Mutational analysis of an antibody Fv directed against Sutterella CyaY

The target is CyaY from Sutterella, a bacterial member of the frataxin family. The site lies mainly on its β-strands, where valines and a tryptophan sit among small polar and acidic residues.

Target sequence: MDETKFLELADAELNRLQDAIESESDDAECTRSGNVLSIVTDDGPEVVVNIQTPMREIWLASLRGGYHFRLEGGVWKERRTGETLEARLRAAMKP

Starting Fv: VH: QVQLVQSGAEVKKPGASVKVSCKAFGYTFTSYRMHWVRQAPGQGLEWVGWIRLKSGKTNYAQKFQGRVTMTRDTSISTAYMELSRLRSDDTAVYYCARDDNVLLGLDIWGQGTMVTVSS VL: DIQMTQSPSSVSASVGDRVTIACRASESVSFLLNWYQQRPGKAPQLLIYALNNLASGVPSRFSGSGSGTDFTLTINSLQPEDFATYYCQQSFSRTWTFGGGTKLEIK

A model of the two together, with the target as the first chain:
């Protein structure tokens, strides 16, 4: 996947996730700075999502670990587990 | 315009307590966490802990647990760090620093407050 | 706590040189690794956040790389204003920790 297409799709995914979380939760604070999306809740763990252009990946880090996602069949998935970025993100946000 | 202004230098005897203030200007105080980081003369940076300014919840480095208390007064956009049972190795510059919500690290720092503990 | 070990503790280099500073974590911190610059007598300043993202106003001659436990700060074409001490810091765990610092002296 060329760099421009990757960035378009990755940026759209981070925007979609931010919009979904902000619409669903009053206590989640989402902040976007370039390639980084951060999600913080009053009592929950901090979750950071980072677009890694050289790798053509989206990376997620939380207290539960670090995860790498690639676009496969229109869905951002962790290669070994098949877990989606959205599923991991929502699991990471829980206390 | 965005800045953190700390209280002045303190000289204390061992066993005493010190309370350092940090006043925020130019941004929405409660939208961030406030960290405290200290630096002994000629030494590196040591993280003391943070306070979530909206809720007042705190998280301290293990080394300071039981001796440090972080508070805030949101009506005057001011954070506080109190360190009790002072000893000579608590002599340091104490910084407050703002944590951006993107986990950018500490993007705005106060000027530092020198605390000297001497007998 | 996660221990952060920096090397070297000090380095001397000339204007125009490429300098690298290493940071090692005692356990994985994923990509949640920041770098700070502290000039003599001043408060630290955020330089790089979340592994490789430049903080606002930071020149492009600075870059960060690595992952997991091994991280590097690189300064390409060293300038006189880069004379400072550099600290790595992890924000992965609930308790943040800094490296011991690397003092950069420009000849």
């Amino acid at each position: 996947m060329d760099e421009t297409k990757f960035l378009e799709l990755a940026d759209a995914e981070l925007n979609r996730l931010q919009d979904a979380i902000e619409s669903e939760s009053d206590d989640a604070e989402c902040t976007r700075s370039g390639n980084v999306l951060s999600i913080v809740t009053d009592d929950g763990p901090e979750v950071v999502v980072n677009i890694q252009t050289p790798m053509r990946e989206i990376w997620l880090a939380s207290l539960r670990g670090g995860y790498h996602f690639r676009l496969e069949g229109g869905v951002w998935k962790e290669r070994r587990t098949g877990e989606t970025l959205e599923a991991r993100l929502r699991a990471a946000m829980k206390p | 315009q965005v800045q953190l202004v700390q209280s002045g230098a303190e000289v204390k005897k061992p066993g005493a307590s010190v309370k350092v203030s940090c006043k925020a200007f130019g941004y929405t105080f409660t939208s961030y966490r406030m960290h405290w980081v200290r630096q002994a003369p000629g030494q590196g940076l040591e993280w003391v802990g943070w306070i979530r300014l909206k809720s007042g919840k705190t998280n301290y480095a293990q080394k300071f647990q039981g001796r440090v208390t972080m508070t805030r007064d949101t009506s005057i956009s001011t954070a506080y760090m109190e360190l009790s049972r002072l000893r000579s190795d608590d002599t340091a510059v104490y910084y407050c620093a703002r944590d951006d919500n993107v986990l950018l690290g500490l993007d705005i720092w106060g000027q530092g407050t020198m605390v000297t503990v001497s007998s | 706590d996660i221990q952060m070990t920096q090397s070297p503790s000090s380095v001397s280099a000339s204007v125009g040189d490429r300098v690298t500073i290493a940071c090692r974590a005692s356990e994985s911190v994923s990509f949640l690794l920041n770098w700070y610059q502290q000039r003599p007598g001043k408060a630290p300043q955020l330089l790089i956040y979340a592994l490789n993202n430049l903080a606002s106003g930071v020149p492009s001659r600075f870059s960060g790389s690595g992952s997991g436990t091994d991280f590097t700060l690189t300064i390409n074409s060293l300038q006189p204003e880069d004379f400072a001490t550099y600290y790595c810091q992890q924000s992965f765990s609930r308790t943040w920790t800094f490296g011991g610092g690397t003092k950069l002296e420009i000849k």

Antibody residues are marked HC (heavy chain) or LC (light chain) and numbered sequentially along each chain; unmarked residues belong to the target. Every structure and every effect on binding described here comes from computation rather than measurement.

Initially, HC Val102 and HC Leu103 of CDR-H3 rest on the strands, HC Arg33 forms a salt bridge with Glu46, and LC Phe31 covers the patch around Trp59. Each variant is compared with its parent, the best design up to that point.

1. With HC N101G + LC L51I, predicted affinity falls, and the parent is kept. Glycine preserves the backbone hydrogen bond from CDR-H3 to Ser38, while isoleucine in CDR-L2 still grazes Trp59 but no longer Gln52. These small differences explain little, although glycine may loosen the loop.

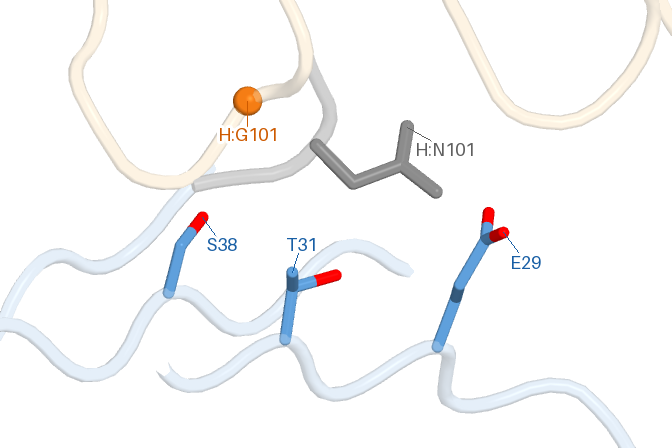
HC N101G near Glu29, Thr31 and Ser38, with the old side chain gray, the new one orange and target residues blue. Dashes in these pictures mark polar contacts in a single prediction; only those that persist from model to model count as bonds in the text.

2. LC F31T + LC F92S makes the modelled interaction much weaker. In the parent, LC Phe31 lies against Val48, Asn50, Trp59, Leu60 and Ala61, and LC Phe92 against Ser62 and Gly65. The variant cannot be placed reliably on the target; small hydroxyl side chains probably fail to cover the surface that the rings occupy.

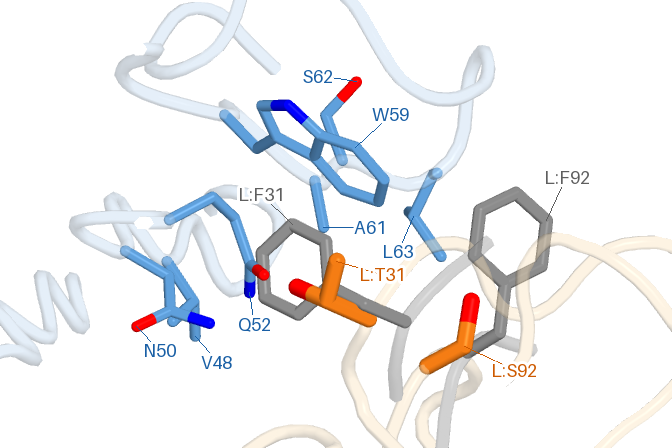
LC F31T + LC F92S with Val48, Asn50, Trp59, Ala61 and Ser62.

3. Computed binding is essentially unchanged by HC K57N + LC F92Y, which is not retained. HC Lys57 in CDR-H2 has only marginal contacts with Asp42 and Asp43 to lose. Tyrosine keeps an aromatic ring in CDR-L3, lightly touching Ser62, Leu63 and Gly65.

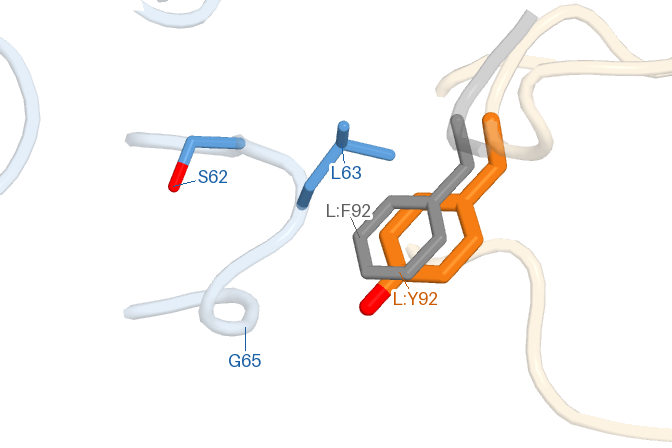
LC F92Y beside Ser62, Leu63 and Gly65.

4. For HC L53P + HC D100L + LC S30E, predicted affinity rises, and the variant becomes the parent. The longer LC Glu30 rests on Ala61 and Gly66, which serine only brushed. HC Leu100 skims Ser33 where aspartate skimmed Thr31, and HC position 53 stays out of steady contact. HC Leu104 gains Val36 as LC Phe92 loses its packing on Gly65. No single mutation can be credited.

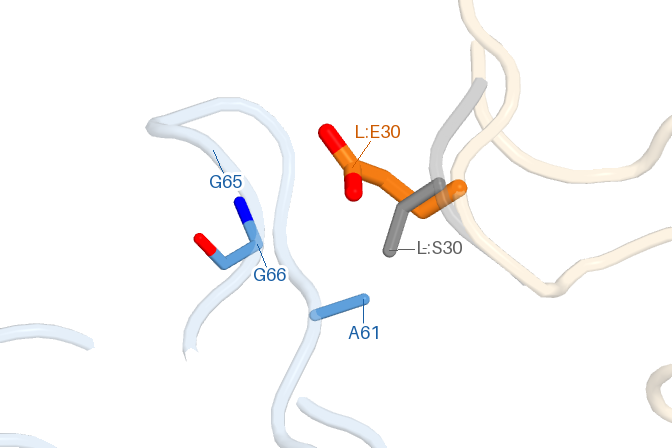
LC S30E with Ala61, Gly65 and Gly66.

5. HC V102A + LC L32W sends computed binding sharply down. The parent's valine contacts Val40 and its leucine Val48, but the variant has no dependable pose. Alanine may leave a hydrophobic gap, or tryptophan may crowd CDR-L1 against the strands.

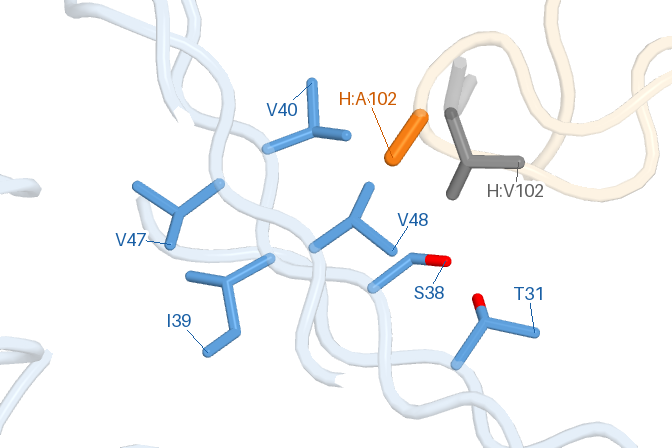
HC V102A near Ser38, Val40 and Val48.

6. The modelled interaction gets stronger with HC R33Y + HC V102P, and both mutations are carried forward. Tyrosine in CDR-H1 gives up the Glu46 salt bridge for glancing contacts with Glu29 and Val40. Proline extends the valine's packing from Val40 to Ser38 and Ile39, and its backbone hydrogen-bonds to Ser38. HC Arg52 switches its salt bridging from Glu46 to Glu29 and Asp42. Together these changes appear to outweigh the loss of HC Leu103 packing on Val48.

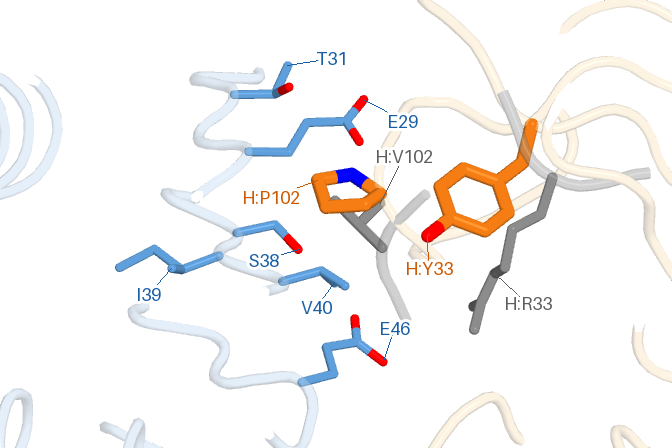
HC R33Y + HC V102P with Glu29, Ser38, Ile39, Val40 and Glu46.

7. With HC M34I + HC S55N, computed binding goes up, giving a new parent. Neither residue at HC position 34 steadily touches the target, and HC Asn55 only just reaches Asp42. The benefit may be indirect: HC Lys54 now lies against Glu29, and HC Asn101 trades a hydrogen bond with Thr31 for one with Ser38.

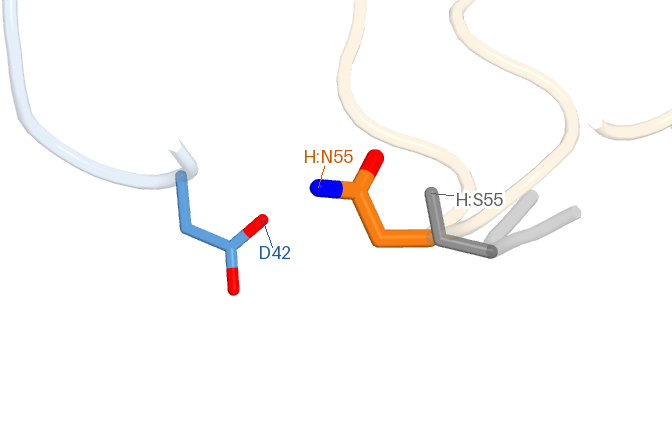
HC S55N beside Asp42.

8. Predicted affinity falls steeply for HC Y33H + LC F92N. Histidine grazes Glu46 where tyrosine grazed Val40, and asparagine, like the phenylalanine before it, sits loosely by Ser62 and Leu63. Such faint contacts hardly explain the drop, which may instead reflect HC Asn101 losing its hydrogen bonds to Ser38 and the Thr31 backbone.

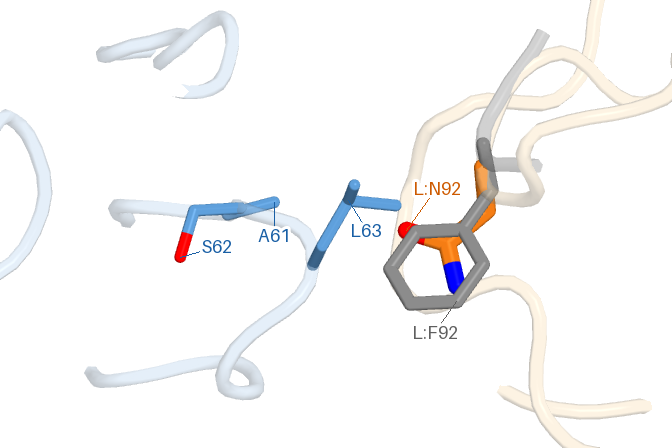
LC F92N near Ala61, Ser62 and Leu63.

9. HC K54N + LC F92H leaves the modelled interaction far weaker. HC Lys54 in CDR-H2 both leans on Glu29 and forms a salt bridge with it, whereas the shorter, neutral asparagine makes no lasting contact. Histidine keeps only a faint touch on Ser62, and HC Asn101 loses its bond to Ser38. The missing charge pair is a plausible cause, though it is not isolated.

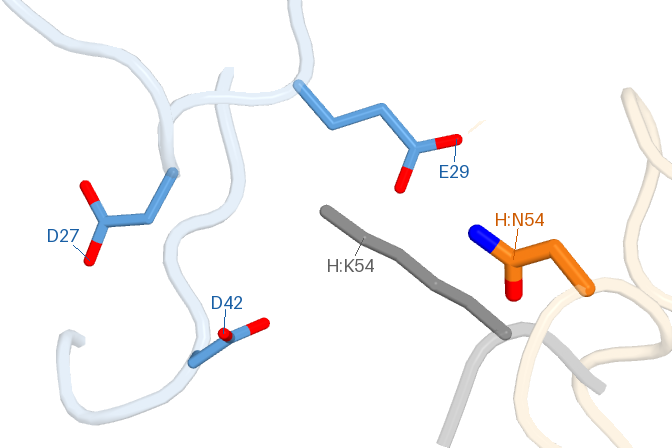
HC K54N with Asp27, Glu29 and Asp42.

10. Computed binding goes down greatly with LC L32F + LC N52S. In the parent, leucine fits against Val48 and Ala61, and asparagine hydrogen-bonds to Gln52. The variant's placement is uncertain, but the ring may be too bulky or the serine too short.

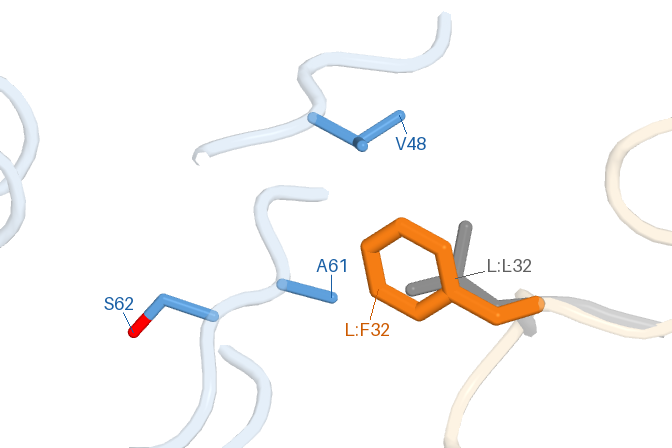
LC L32F, superimposed on the parent's pose, with Val48, Ala61 and Ser62.

11. With HC D99T alone, predicted affinity rises, and the mutation joins the parent. Neither residue at this CDR-H3 position steadily contacts the target, so removing the charge may reposition nearby side chains or ease repulsion from an acidic surface. HC Tyr33 now packs against Val40 and hydrogen-bonds to Glu46, and HC Arg52 bonds to the Thr41 backbone. In exchange, HC Lys57 and HC Asn101 lose bonds to the Asp42 and Thr31 backbones, respectively, and HC Leu100 leaves Ser33.

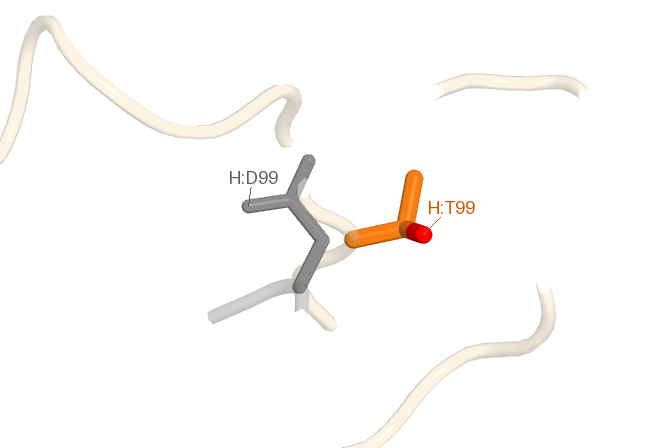
HC D99T, with no target residue close enough to be drawn.

12. The modelled interaction becomes much weaker with HC N101R + HC P102L. Arginine keeps the bond to Ser38 and adds others to Thr31 and the Glu29 backbone, but lacks asparagine's bond to the Val47 backbone. Leucine meets Glu46 through a backbone hydrogen bond instead of proline's packing. The larger residues seem to disturb their neighbours, since HC Tyr33 leaves Val40 and HC Arg52 loses its links to Thr41 and Asp42.

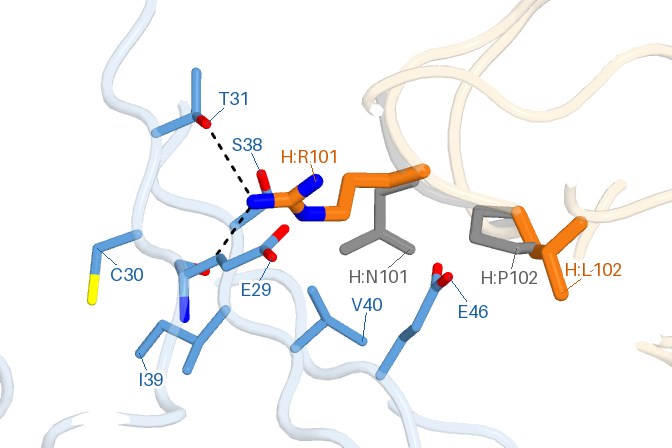
HC N101R + HC P102L with Glu29, Thr31, Ser38, Val40 and Glu46.

13. HC L103P + LC F92L brings computed binding down. HC Leu103 spans Glu46, Val47 and Val48, of which proline retains only Val48. LC Leu92 rests on Ser62 and Leu63 rather than Gly65. Reduced coverage of the strand may be responsible, along with HC Tyr33 losing its hold on Val40 and Glu46.

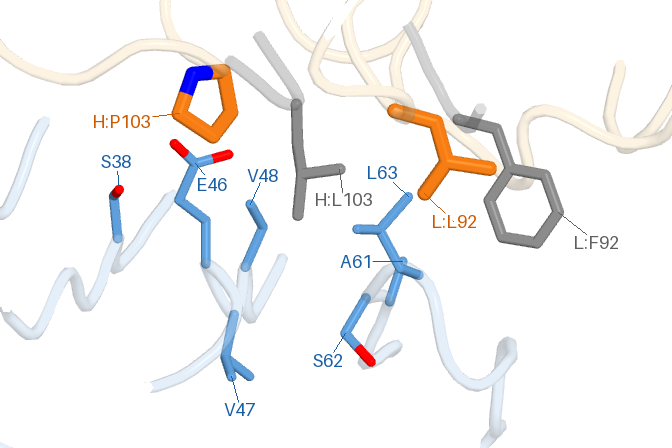
HC L103P + LC F92L with Glu46, Val47, Val48, Ser62 and Leu63.

14. For HC L103I + LC E30Y, predicted affinity falls. The β-branched isoleucine keeps Val47 and Val48 but not Glu46, which also loses its hydrogen bond from HC Tyr33. LC Tyr30 covers Gly65 as well as Gly66, and HC Lys57 gains a salt bridge to Asp43, apparently without compensating.

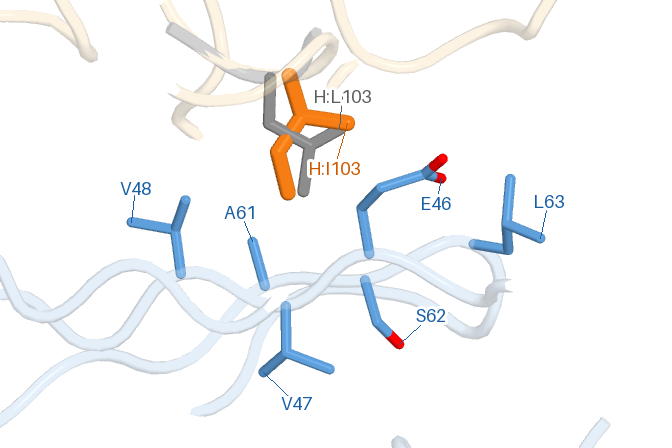
HC L103I beside Glu46, Val47 and Val48.

15. Computed binding goes far down with HC P102W + LC F31I + LC L32W. The tryptophans keep the respective contacts with Glu46 and Ala61, and HC Trp102 also reaches Leu63. However, LC Ile31 retains only Trp59 from the phenylalanine's broad patch, and HC Leu103 slips off Glu46 and Val47. Lost aromatic coverage and added bulk may both contribute.

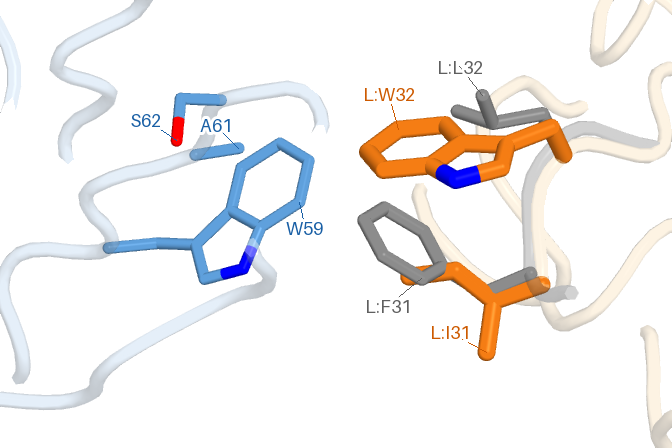
LC F31I + LC L32W near Trp59, Ala61 and Ser62, with the parent superimposed on the variant's pose.

16. With HC S31R + HC L103S + HC L104M, the modelled interaction gets markedly weaker. HC Ser103 hydrogen-bonds to Glu46 but keeps only Val48 from the leucine's packing. Methionine holds Val36 while shifting from Val48 to Thr31 and Ser33, and arginine loses a faint contact with Glu29. HC Tyr33 also disengages from Val40 and Glu46. The new polar bonds seem a poor substitute for hydrophobic burial.

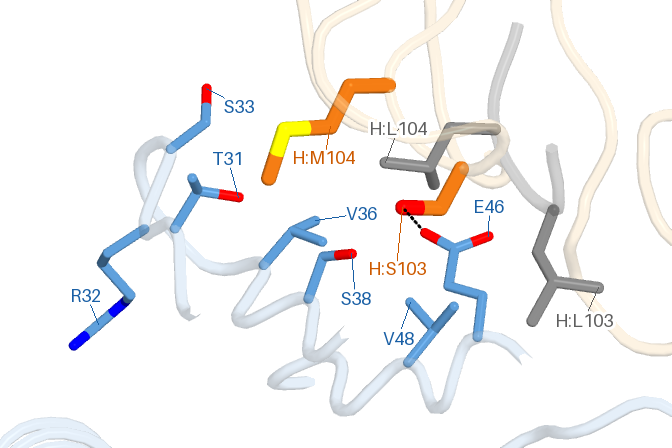
HC L103S + HC L104M with Thr31, Ser33, Val36, Glu46 and Val48.

17. Predicted affinity stays about level with HC L100P + LC E30D, so the parent stands. Proline only skims Thr31 and Ser38, where leucine sits closely, while aspartate exchanges packing on Gly66 for a hydrogen bond to His68. Losses and gains may cancel.

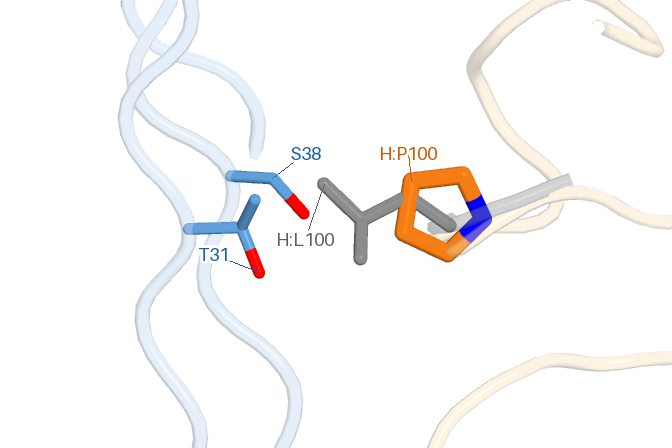
HC L100P beside Thr31 and Ser38.

The best design is variant 11, whose predicted affinity is far above that of the starting Fv. It carries R33Y + M34I + L53P + S55N + D99T + D100L + V102P in the HC and S30E in the LC.

Final Fv: VH: QVQLVQSGAEVKKPGASVKVSCKAFGYTFTSYYIHWVRQAPGQGLEWVGWIRPKNGKTNYAQKFQGRVTMTRDTSISTAYMELSRLRSDDTAVYYCARTLNPLLGLDIWGQGTMVTVSS VL: DIQMTQSPSSVSASVGDRVTIACRASESVEFLLNWYQQRPGKAPQLLIYALNNLASGVPSRFSGSGSGTDFTLTINSLQPEDFATYYCQQSFSRTWTFGGGTKLEIK

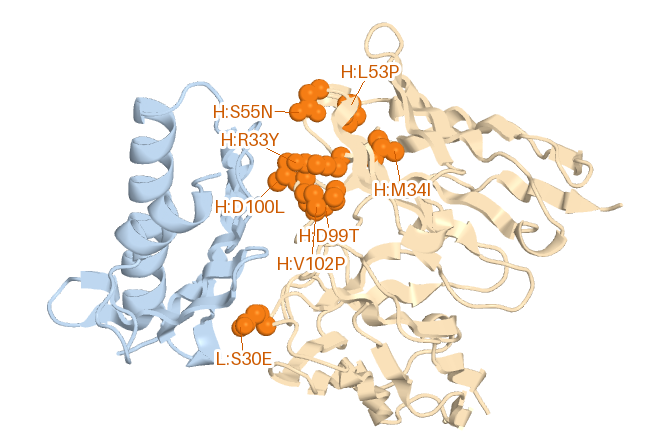
The final complex, with the target pale blue, the binder pale orange and side chains that differ from the start as orange spheres.

The predictions favor hydrophobic coverage of the strands, flanked by positive charge, although most positions are tested only in combination. In CDR-H3, this means leucines at HC 103 and HC 104 around Val48, an asparagine at HC 101 bonding to Ser38, a compact proline at HC 102, and threonine rather than aspartate at HC 99. HC Arg52 and HC Lys54 pair with the acidic Glu29 and Asp42, while HC Tyr33 offers a ring to Val40 and a hydrogen bond to Glu46.

On the light chain, the models prefer phenylalanine at LC 31 over the Trp59 patch, a moderately sized leucine at LC 32, asparagine at LC 52 facing Gln52, and phenylalanine or tyrosine at LC 92. LC 30 and HC 100 appear to tolerate some change. The predictions argue against adding bulk at LC 32, HC 101 or HC 102, shrinking the aromatic contacts, removing the charge at HC 54, and trading the packing of HC Leu103 for extra hydrogen bonds.